Student: A lysine in one loop of the bacterial large ribosomal subunit protein uL18 sits among the aromatic rings of a designed antibody Fv. How is it held?

The target sequence is: MSTRLIKKNRSKKKLDYDQHVVVVYRSNKNIVAQLIEPKTKKTLATANSYQEKGTKIERSTKVGLKMADIIKKKKITKVLFDRNGYLYHGRVKALAESIRENNVNI

The starting antibody is: VH: EVKLQESGGGLVQPGGSLKLSCATSGFDFDDYDMYWVRQTPEKRLEWVAYIDEDGDQTYYPDTVKGRFTISRDNAKNTLYLQMSRLKSEDTAMYYCARTYYLGSLDYWGQGTTVTVSS VL: DIVLTQSPSSLSASLGDTITITCHASQNVYYLLSWYQQKPGNIPKLLIYKASTLHTGVPSRFSGSGSGTGFTLTISSLQPEDIATYYCQQTYDTTDTFGGGTKLEIK

Here is the predicted structure of the unmutated complex.
């Protein structure tokens, strides 16, 4: 990869993470949301569906509630939602809508 | 019509065992998570077991964990509660209940009474 | 465990009155609170879920409000069939808990 392409790719990646980001990871049984700090790209917090009661959709709603609570306690007012390549439906949508419904700007 | 009917309650000595059953009809049982909830003689409601729709996940409060086992047979539309090492504090009316949204319980059975007494 | 404290533990009211019952959670449960009615000799019946949404078939004289730690069930135009014990339930935590109940009598 040429030096120009590497610099362009790094610039694009930097712009994608200039704000706090909630990144989603989905498996067959579970869903995980991670709150990522701008610039350092450090994981600040994780919320997951392990040991939650409910359907897969309902557990995803609870993950969104947990993540929204963490974001508000850290005094963060706006985050980007990173679908991590998943389609915006089902469990991913339920998680994101739950964050929005709990007064977090995404 | 949604129906839930518990059975298997009775009088048992401390340390004994009972297995409760909950026969269901009028809905697609394998689409629903299920609860067992008990009501004490003092009329307090206590959740005692949860099972998801395919039986992969079960949860219990500490008061019964290790002594109670929830299970289901989706082919028979039946929910079970195996109770072991029973204590006097387990005396209650036991209900099975169907989940609706996020743990709310829209249909309850008629209950079966468990009395633990010497 | 999240403790739900209901107030009052009992009350008497007249037909046609409006009454309120409160449920206080020891921790934030967001909107994950439900209300149940148990008439004497009967099984519990779901009235309200998600704090304020009436379950199908529940009369509109019942209403719920609140979020976080403070919740209210309101019953207006009391009828004879409203004689019951009312329970709140939180489902935010993996360990579900119920309030201690509020017994309503009508004079």
């Amino acid at each position: 990869m040429s030096t120009r392409l590497i610099k362009k790719n790094r610039s694009k990646k930097k712009l994608d993470y200039d704000q706090h980001v909630v990144v989603v990871y989905r498996s067959n049984k579970n869903i995980v949301a991670q709150l990522i700090e701008p610039k350092t790209k450090k994981t600040l917090a994780t919320a997951n569906s392990y040991q939650e009661k409910g359907t897969k959709i309902e557990r995803s709603t609870k993950v969104g509630l947990k993540m929204a609570d963490i974001i508000k306690k850290k005094k963060i007012t706006k985050v980007l939602f990173d679908r991590n390549g998943y389609l915006y439906h089902g469990r991913v949508k339920a998680l994101a809508e739950s964050i929005r419904e709990n007064n977090v700007n995404i | 019509e949604v129906k839930l009917q518990e059975s298997g309650g009775g009088l048992v000595q401390p340390g004994g065992s009972l297995k409760l059953s909950c026969a269901t009809s009028g809905f697609d049982f394998d689409d629903y998570d299920m609860y067992w909830v008990r009501q004490t003689p003092e009329k307090r409601l206590e959740w005692v077991a949860y099972i998801d729709e395919d039986g992969d996940q079960t949860y219990y409060p500490d008061t019964v964990k290790g002594r109670f086992t929830i299970s289901r047979d989706n082919a028979k539309n039946t929910l079970y509660l195996q109770m072991s090492r029973l204590k006097s504090e387990d005396t209650a009316m036991y209900y099975c209940a169907r989940t609706y949204y996020l743990g709310s319980l829209d249909y309850w059975g008629q209950g079966t009474t468990v009395t633990v007494s010497s | 465990d999240i403790v739900l404290t209901q107030s009052p533990s009992s009350l008497s009211a007249s037909l046609g009155d409006t009454i309120t019952i409160t449920c206080h959670a020891s921790q934030n449960v967001y909107y994950l609170l439900s209300w149940y009615q148990q008439k004497p000799g009967n099984i519990p019946k779901l009235l309200i879920y998600k704090a304020s949404t009436l379950h199908t078939g529940v009369p509109s004289r019942f209403s719920g409000s609140g979020s976080g730690t403070g919740f209210t069930l309101t019953i207006s135009s009391l009828q004879p069939e409203d004689i019951a014990t009312y329970y709140c339930q939180q489902t935010y935590d993996t360990t579900d808990t119920f309030g201690g109940g509020t017994k309503l009598e009508i004079k």

Tutor: All the structures and binding outcomes we discuss are model predictions, with none measured by experiment. Antibody residues take H: or L: for the heavy or light chain, target residues have no prefix, and numbering is sequential along each chain.

Your lysine, Lys53, lies against H:Tyr35, H:Trp47, H:Tyr50 and H:Tyr59 and forms a salt bridge with L:Asp96. Nearby, the antibody meets a helical surface bearing Glu58, Lys62, Leu65 and Asp69.

Student: What happens with H:Tyr35 to Arg, in CDR-H1?

Tutor: It is predicted to weaken binding. The tyrosine rests against Lys53 and hydrogen-bonds to it. The mutant cannot be placed reliably, so its contacts are unknown, but a positive side chain is probably a poor neighbour for lysine.

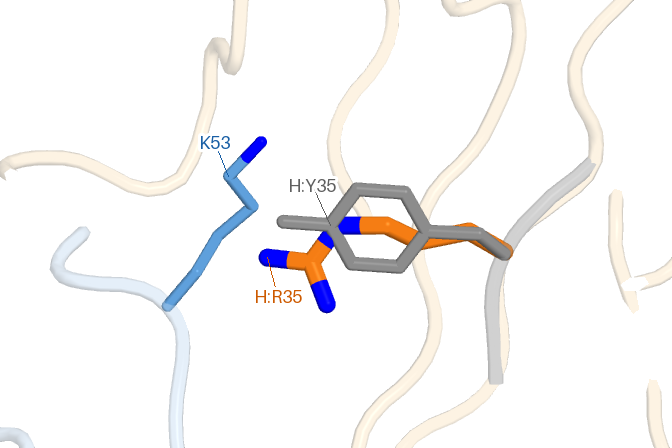
H:Tyr35 to Arg is overlaid on the parent's pose near Lys53, with the old side chain gray, the new one orange and the target blue. Each close-up shows one of several predicted models, with close polar atoms joined by dashes; the text follows the consensus of the predictions, so the two can differ.

Student: And H:Leu102 to Ser, in CDR-H3?

Tutor: The calculation strongly disfavors it. Leucine covers Glu58, Thr61 and Lys62, while its backbone hydrogen-bonds to Glu58. With serine the binding geometry is uncertain. Even charged residues offer nonpolar stretches of side chain, and serine may be too small and polar to cover them.

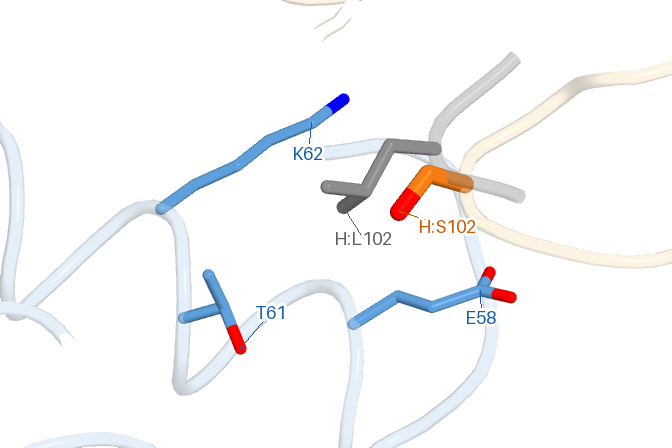
H:Leu102 to Ser is shown with Glu58, Thr61 and Lys62.

Student: Suppose we combine H:Tyr59 to Phe in CDR-H2, H:Thr99 to Tyr in CDR-H3 and L:Tyr92 to Trp in CDR-L3.

Tutor: The predicted effect is positive, and this mutant becomes the parent sequence. H:Phe59 keeps the contacts with Gln51 and Lys53 and adds Glu52. Where threonine has no consistent partner, H:Tyr99 reaches Gly54 and Glu58, hydrogen-bonding to the latter. L:Trp92 turns a glancing approach into packing against Lys62, Leu65 and Lys66.

Elsewhere, H:Asp33 no longer sits near the like charge of Glu58, although H:Leu102 loses Lys62 and L:Leu32 loses Leu65. The larger rings plausibly fill empty space, but no single replacement can take the credit.

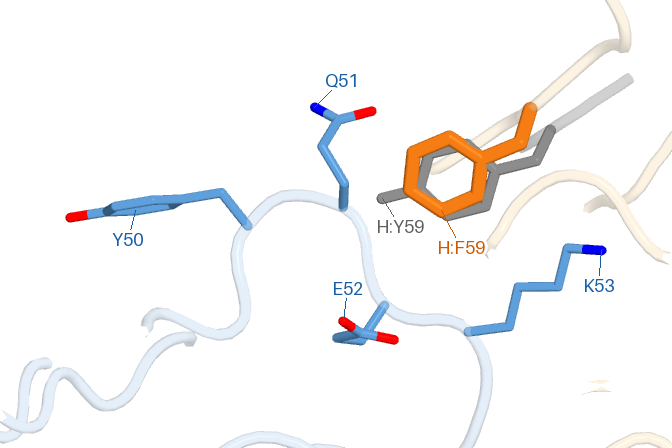
H:Tyr59 to Phe appears beside target residues Tyr50, Gln51, Glu52 and Lys53.

Student: How does L:Thr91 to Leu, in CDR-L3, fare on that new parent?

Tutor: It is less likely to bind, by the model. Both residues hydrogen-bond to Lys62 through the backbone, so the contacts do not explain the decline.

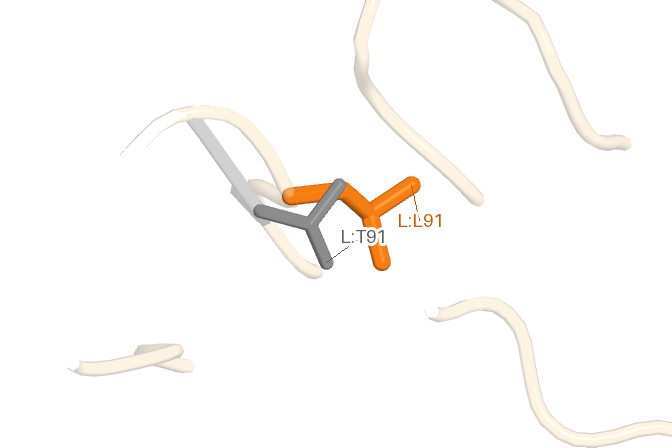
L:Thr91 to Leu is shown with no target residue close enough to draw.

Student: What about H:Phe59 to Leu and H:Tyr99 to Arg, together with L:Asp96 to His in CDR-L3?

Tutor: That is predicted to be very damaging, and no dependable arrangement emerges. It removes the ring lying along Gln51 to Lys53, the tyrosine bonded to Glu58, and the negative charge paired with Lys53. Any of those losses could matter.

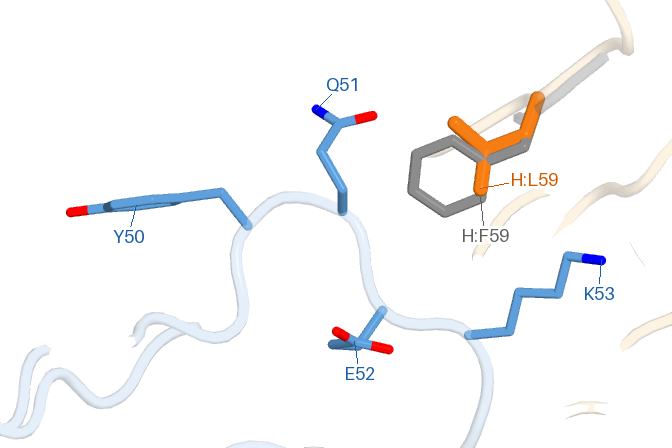
H:Phe59 to Leu is overlaid on the parent's pose beside target residues Tyr50 through Lys53.

Student: What does H:Gln57 to Arg do, in CDR-H2?

Tutor: It is predicted to strengthen binding and joins the parent sequence. Glutamine only grazes the target, whereas arginine hydrogen-bonds to the backbone of the target's Tyr50 and Glu52 and lies against Arg59. Its long reach and hydrogen-bond donors suit exposed backbone carbonyls. That seems to outweigh both the nearby positive charge of Arg59 and a lost contact between L:Trp92 and Lys62.

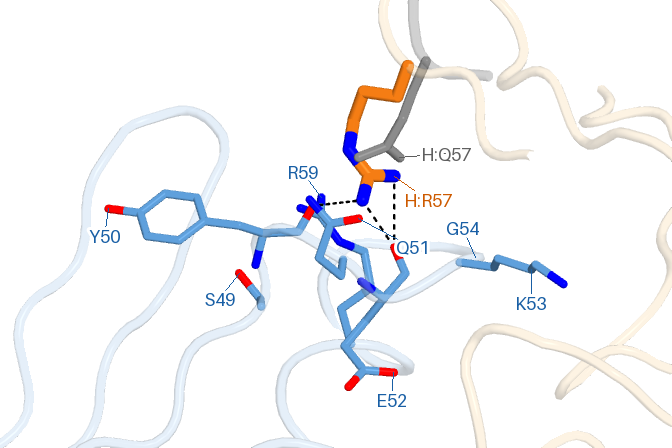
H:Gln57 to Arg is shown with target residues Ser49 through Gly54 and Arg59.

Student: Staying in that loop, how about H:Phe59 to Val?

Tutor: The predicted effect is strongly negative. Valine still touches Lys53 but loses Gln51. The hydrogen bonds from H:Tyr35 to Lys53 and from L:Thr94 to the Gln51 backbone also disappear, suggesting that a broad ring here helps seat the whole target loop.

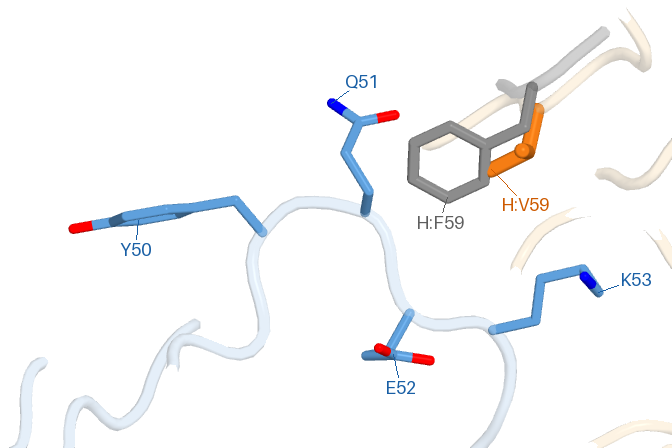
H:Phe59 to Val appears alongside target residues Tyr50 through Lys53.

Student: And H:Tyr50 to Ile, also in CDR-H2?

Tutor: By the model, this mutant is far less likely to bind. The tyrosine flanks Lys53 and hydrogen-bonds to the Gly54 backbone. The mutant's placement is unresolved, but isoleucine has neither a flat face nor a hydroxyl, so being hydrophobic is apparently not enough.

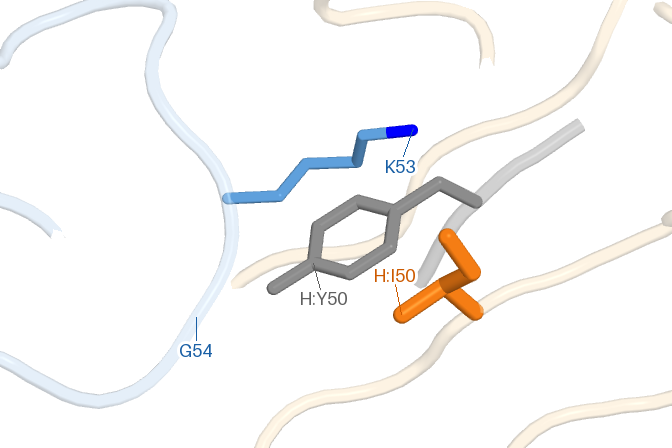
H:Tyr50 to Ile is shown with Lys53 and Gly54.

Student: What if H:Tyr50 to Ile comes with H:Tyr35 to Asn and L:Asp96 to Ser?

Tutor: The combination is heavily disfavored by the calculation. All the original side chains meet Lys53, so its pocket gives up aromatic walls and its countercharge at once. The new contacts are too uncertain to read, and since H:Ile50 is very unfavorable alone, we cannot tell what the others add.

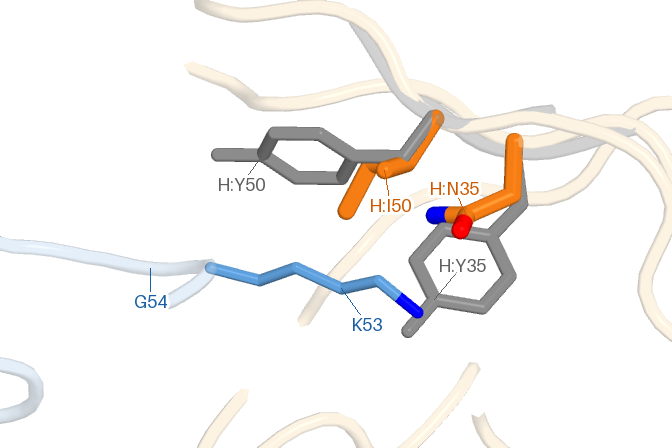
H:Tyr50 to Ile and H:Tyr35 to Asn are overlaid on the parent's pose near Lys53 and Gly54.

Student: How does L:Thr91 to Tyr turn out?

Tutor: It is predicted to weaken binding greatly. The backbone bond to Lys62 survives, and H:Leu102 even gains one to that lysine, so the contacts offer no explanation. With leucine also unfavorable here, one possibility is that room is limited.

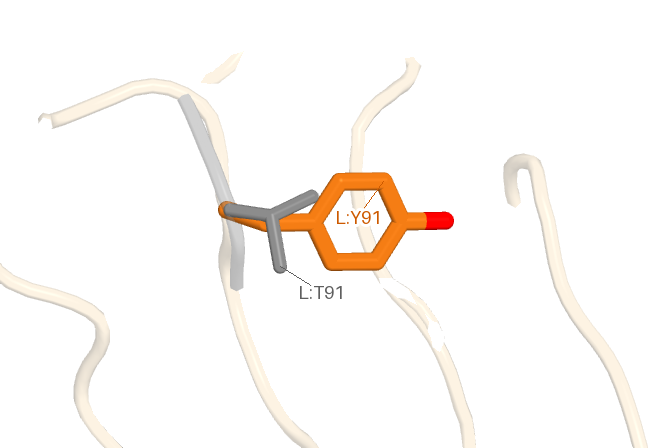
L:Thr91 to Tyr is shown without target residues, none being close enough to draw.

Student: What about L:Tyr30 to Asn, in CDR-L1?

Tutor: This is predicted to be advantageous, and the parent sequence takes it on. Tyrosine lies against Leu65 and Asn102 and hydrogen-bonds to Asp69. Asparagine trades those contacts for a hydrogen bond to Asn102, while L:Asn28 picks up Asp69. H:Tyr99 also gains contact with Lys53, and H:Leu102 regains Lys62. The smaller residue may let the other loops settle more snugly.

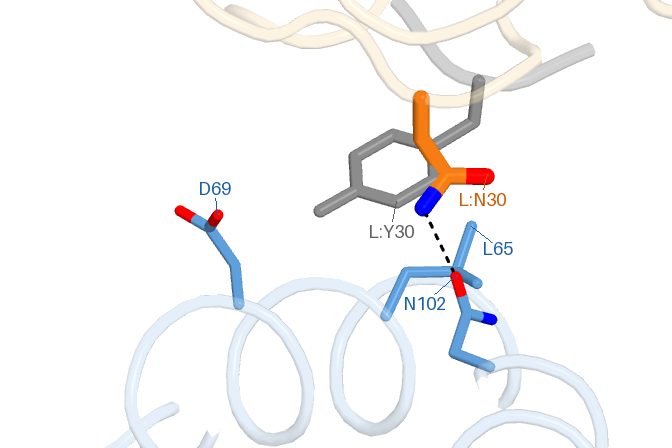
L:Tyr30 to Asn appears with Leu65, Asp69 and Asn102.

Student: Now take H:Leu102 to Asn, L:Asn30 to Ile and, in CDR-L3, L:Thr94 to Gln.

Tutor: Together they have a large negative predicted effect. H:Asn102 keeps the backbone bond to Glu58 but loses leucine's packing, and L:Ile30 merely brushes the target's Asn102. H:Tyr35 loses its bond to Lys53, H:Tyr99 its contact with that lysine, and H:Tyr101 its contact with Glu58.

There are gains too: L:Gln94 adds a hydrogen bond to Gln51, L:Tyr31 bonds to Glu101, and L:Trp92 engages Lys62. Extra hydrogen bonds apparently do not repay the losses, though we cannot divide the blame among the replacements.

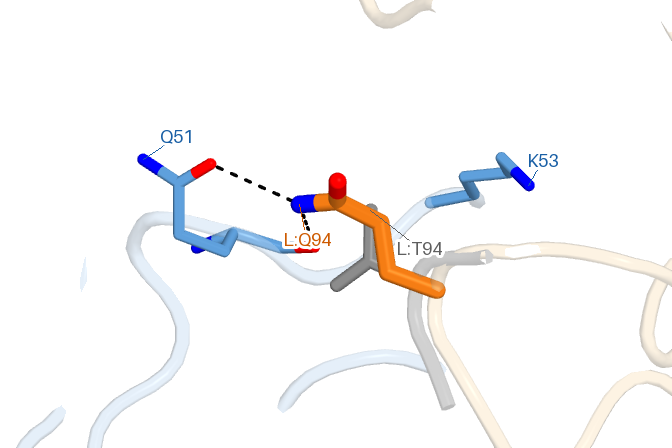
L:Thr94 to Gln is shown with Gln51 and Lys53.

Student: What comes of L:Trp92 to Asp?

Tutor: The calculation disfavors it. Tryptophan spreads across Leu65, Lys66 and Asp69, with a backbone bond to Lys66, while aspartate hardly reaches Glu52 and Lys62. L:Asn30 gains a bond to Asp69, but some heavy-chain contacts with Lys53 and Lys62 vanish. Despite its lysines, this patch seems to prefer broad coverage to a small negative charge.

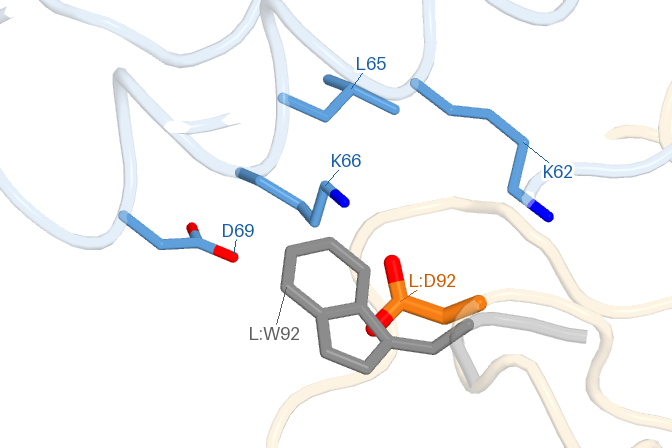
L:Trp92 to Asp appears with Lys62, Leu65, Lys66 and Asp69.

Student: And H:Leu102 to Met?

Tutor: It is predicted to be tolerated, with essentially no change, so the parent keeps leucine. Methionine preserves the contacts with Glu58 and Lys62 and adds Thr61, while packing slips between H:Tyr99 and Lys53 and between L:Thr94 and Gln51. Set beside the serine and asparagine mutants, this suggests that the position needs nonpolar bulk.

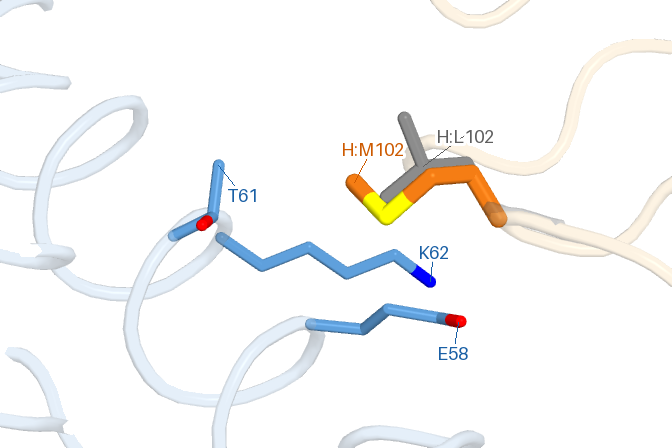
H:Leu102 to Met is shown with Glu58, Thr61 and Lys62.

Student: How about H:Arg57 to Ile with L:Asn30 to Tyr and L:Trp92 to Tyr?

Tutor: That mutant is much less likely to bind, by the model. Isoleucine cannot supply arginine's hydrogen bonds to the target backbone. L:Tyr30 leans on Leu65 and Asn102 without asparagine's bond, and L:Tyr92 retains only packing with Lys66. H:Leu102 also loses Lys62, and L:Asn28 loses Asp69. Each replacement alters a position from an earlier gain, but their separate costs are unknown.

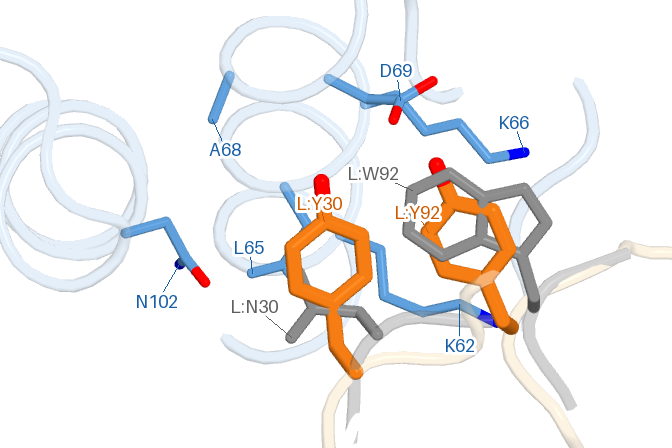
L:Trp92 to Tyr and L:Asn30 to Tyr appear with Lys62, Leu65, Lys66, Asp69 and Asn102.

Student: Which design comes out best overall?

Tutor: The one carrying H:Gln57 to Arg, H:Tyr59 to Phe, H:Thr99 to Tyr, L:Tyr30 to Asn and L:Tyr92 to Trp. The calculation favors it strongly over the start and models its interface with confidence.

Its sequence is: VH: EVKLQESGGGLVQPGGSLKLSCATSGFDFDDYDMYWVRQTPEKRLEWVAYIDEDGDRTFYPDTVKGRFTISRDNAKNTLYLQMSRLKSEDTAMYYCARYYYLGSLDYWGQGTTVTVSS VL: DIVLTQSPSSLSASLGDTITITCHASQNVNYLLSWYQQKPGNIPKLLIYKASTLHTGVPSRFSGSGSGTGFTLTISSLQPEDIATYYCQQTWDTTDTFGGGTKLEIK

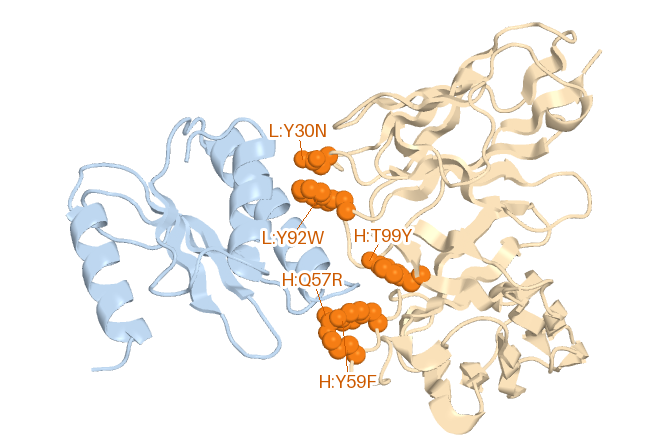
The whole complex shows the target in pale blue and the antibody in pale orange, with side chains that differ from the start as orange spheres.

Student: So what does this target want from a binder?

Tutor: The predictions favor an aromatic pocket around Lys53, built from H:Tyr35, H:Trp47, H:Tyr50, H:Phe59 and H:Tyr99, with L:Asp96 as countercharge and H:Arg57 bonding to the neighbouring backbone. Along the helix, they favor leucine or methionine at H:102 and a broad ring at L:92, with a compact threonine at L:91 and a small polar asparagine at L:30. The case for H:Tyr99 and L:Asp96 rests on contacts and combined replacements, and that for H:Trp47 on contacts alone.

They disfavor stripping rings from the pocket, putting a positive charge at H:35, enlarging L:91, or placing small polar side chains at H:102 and L:92.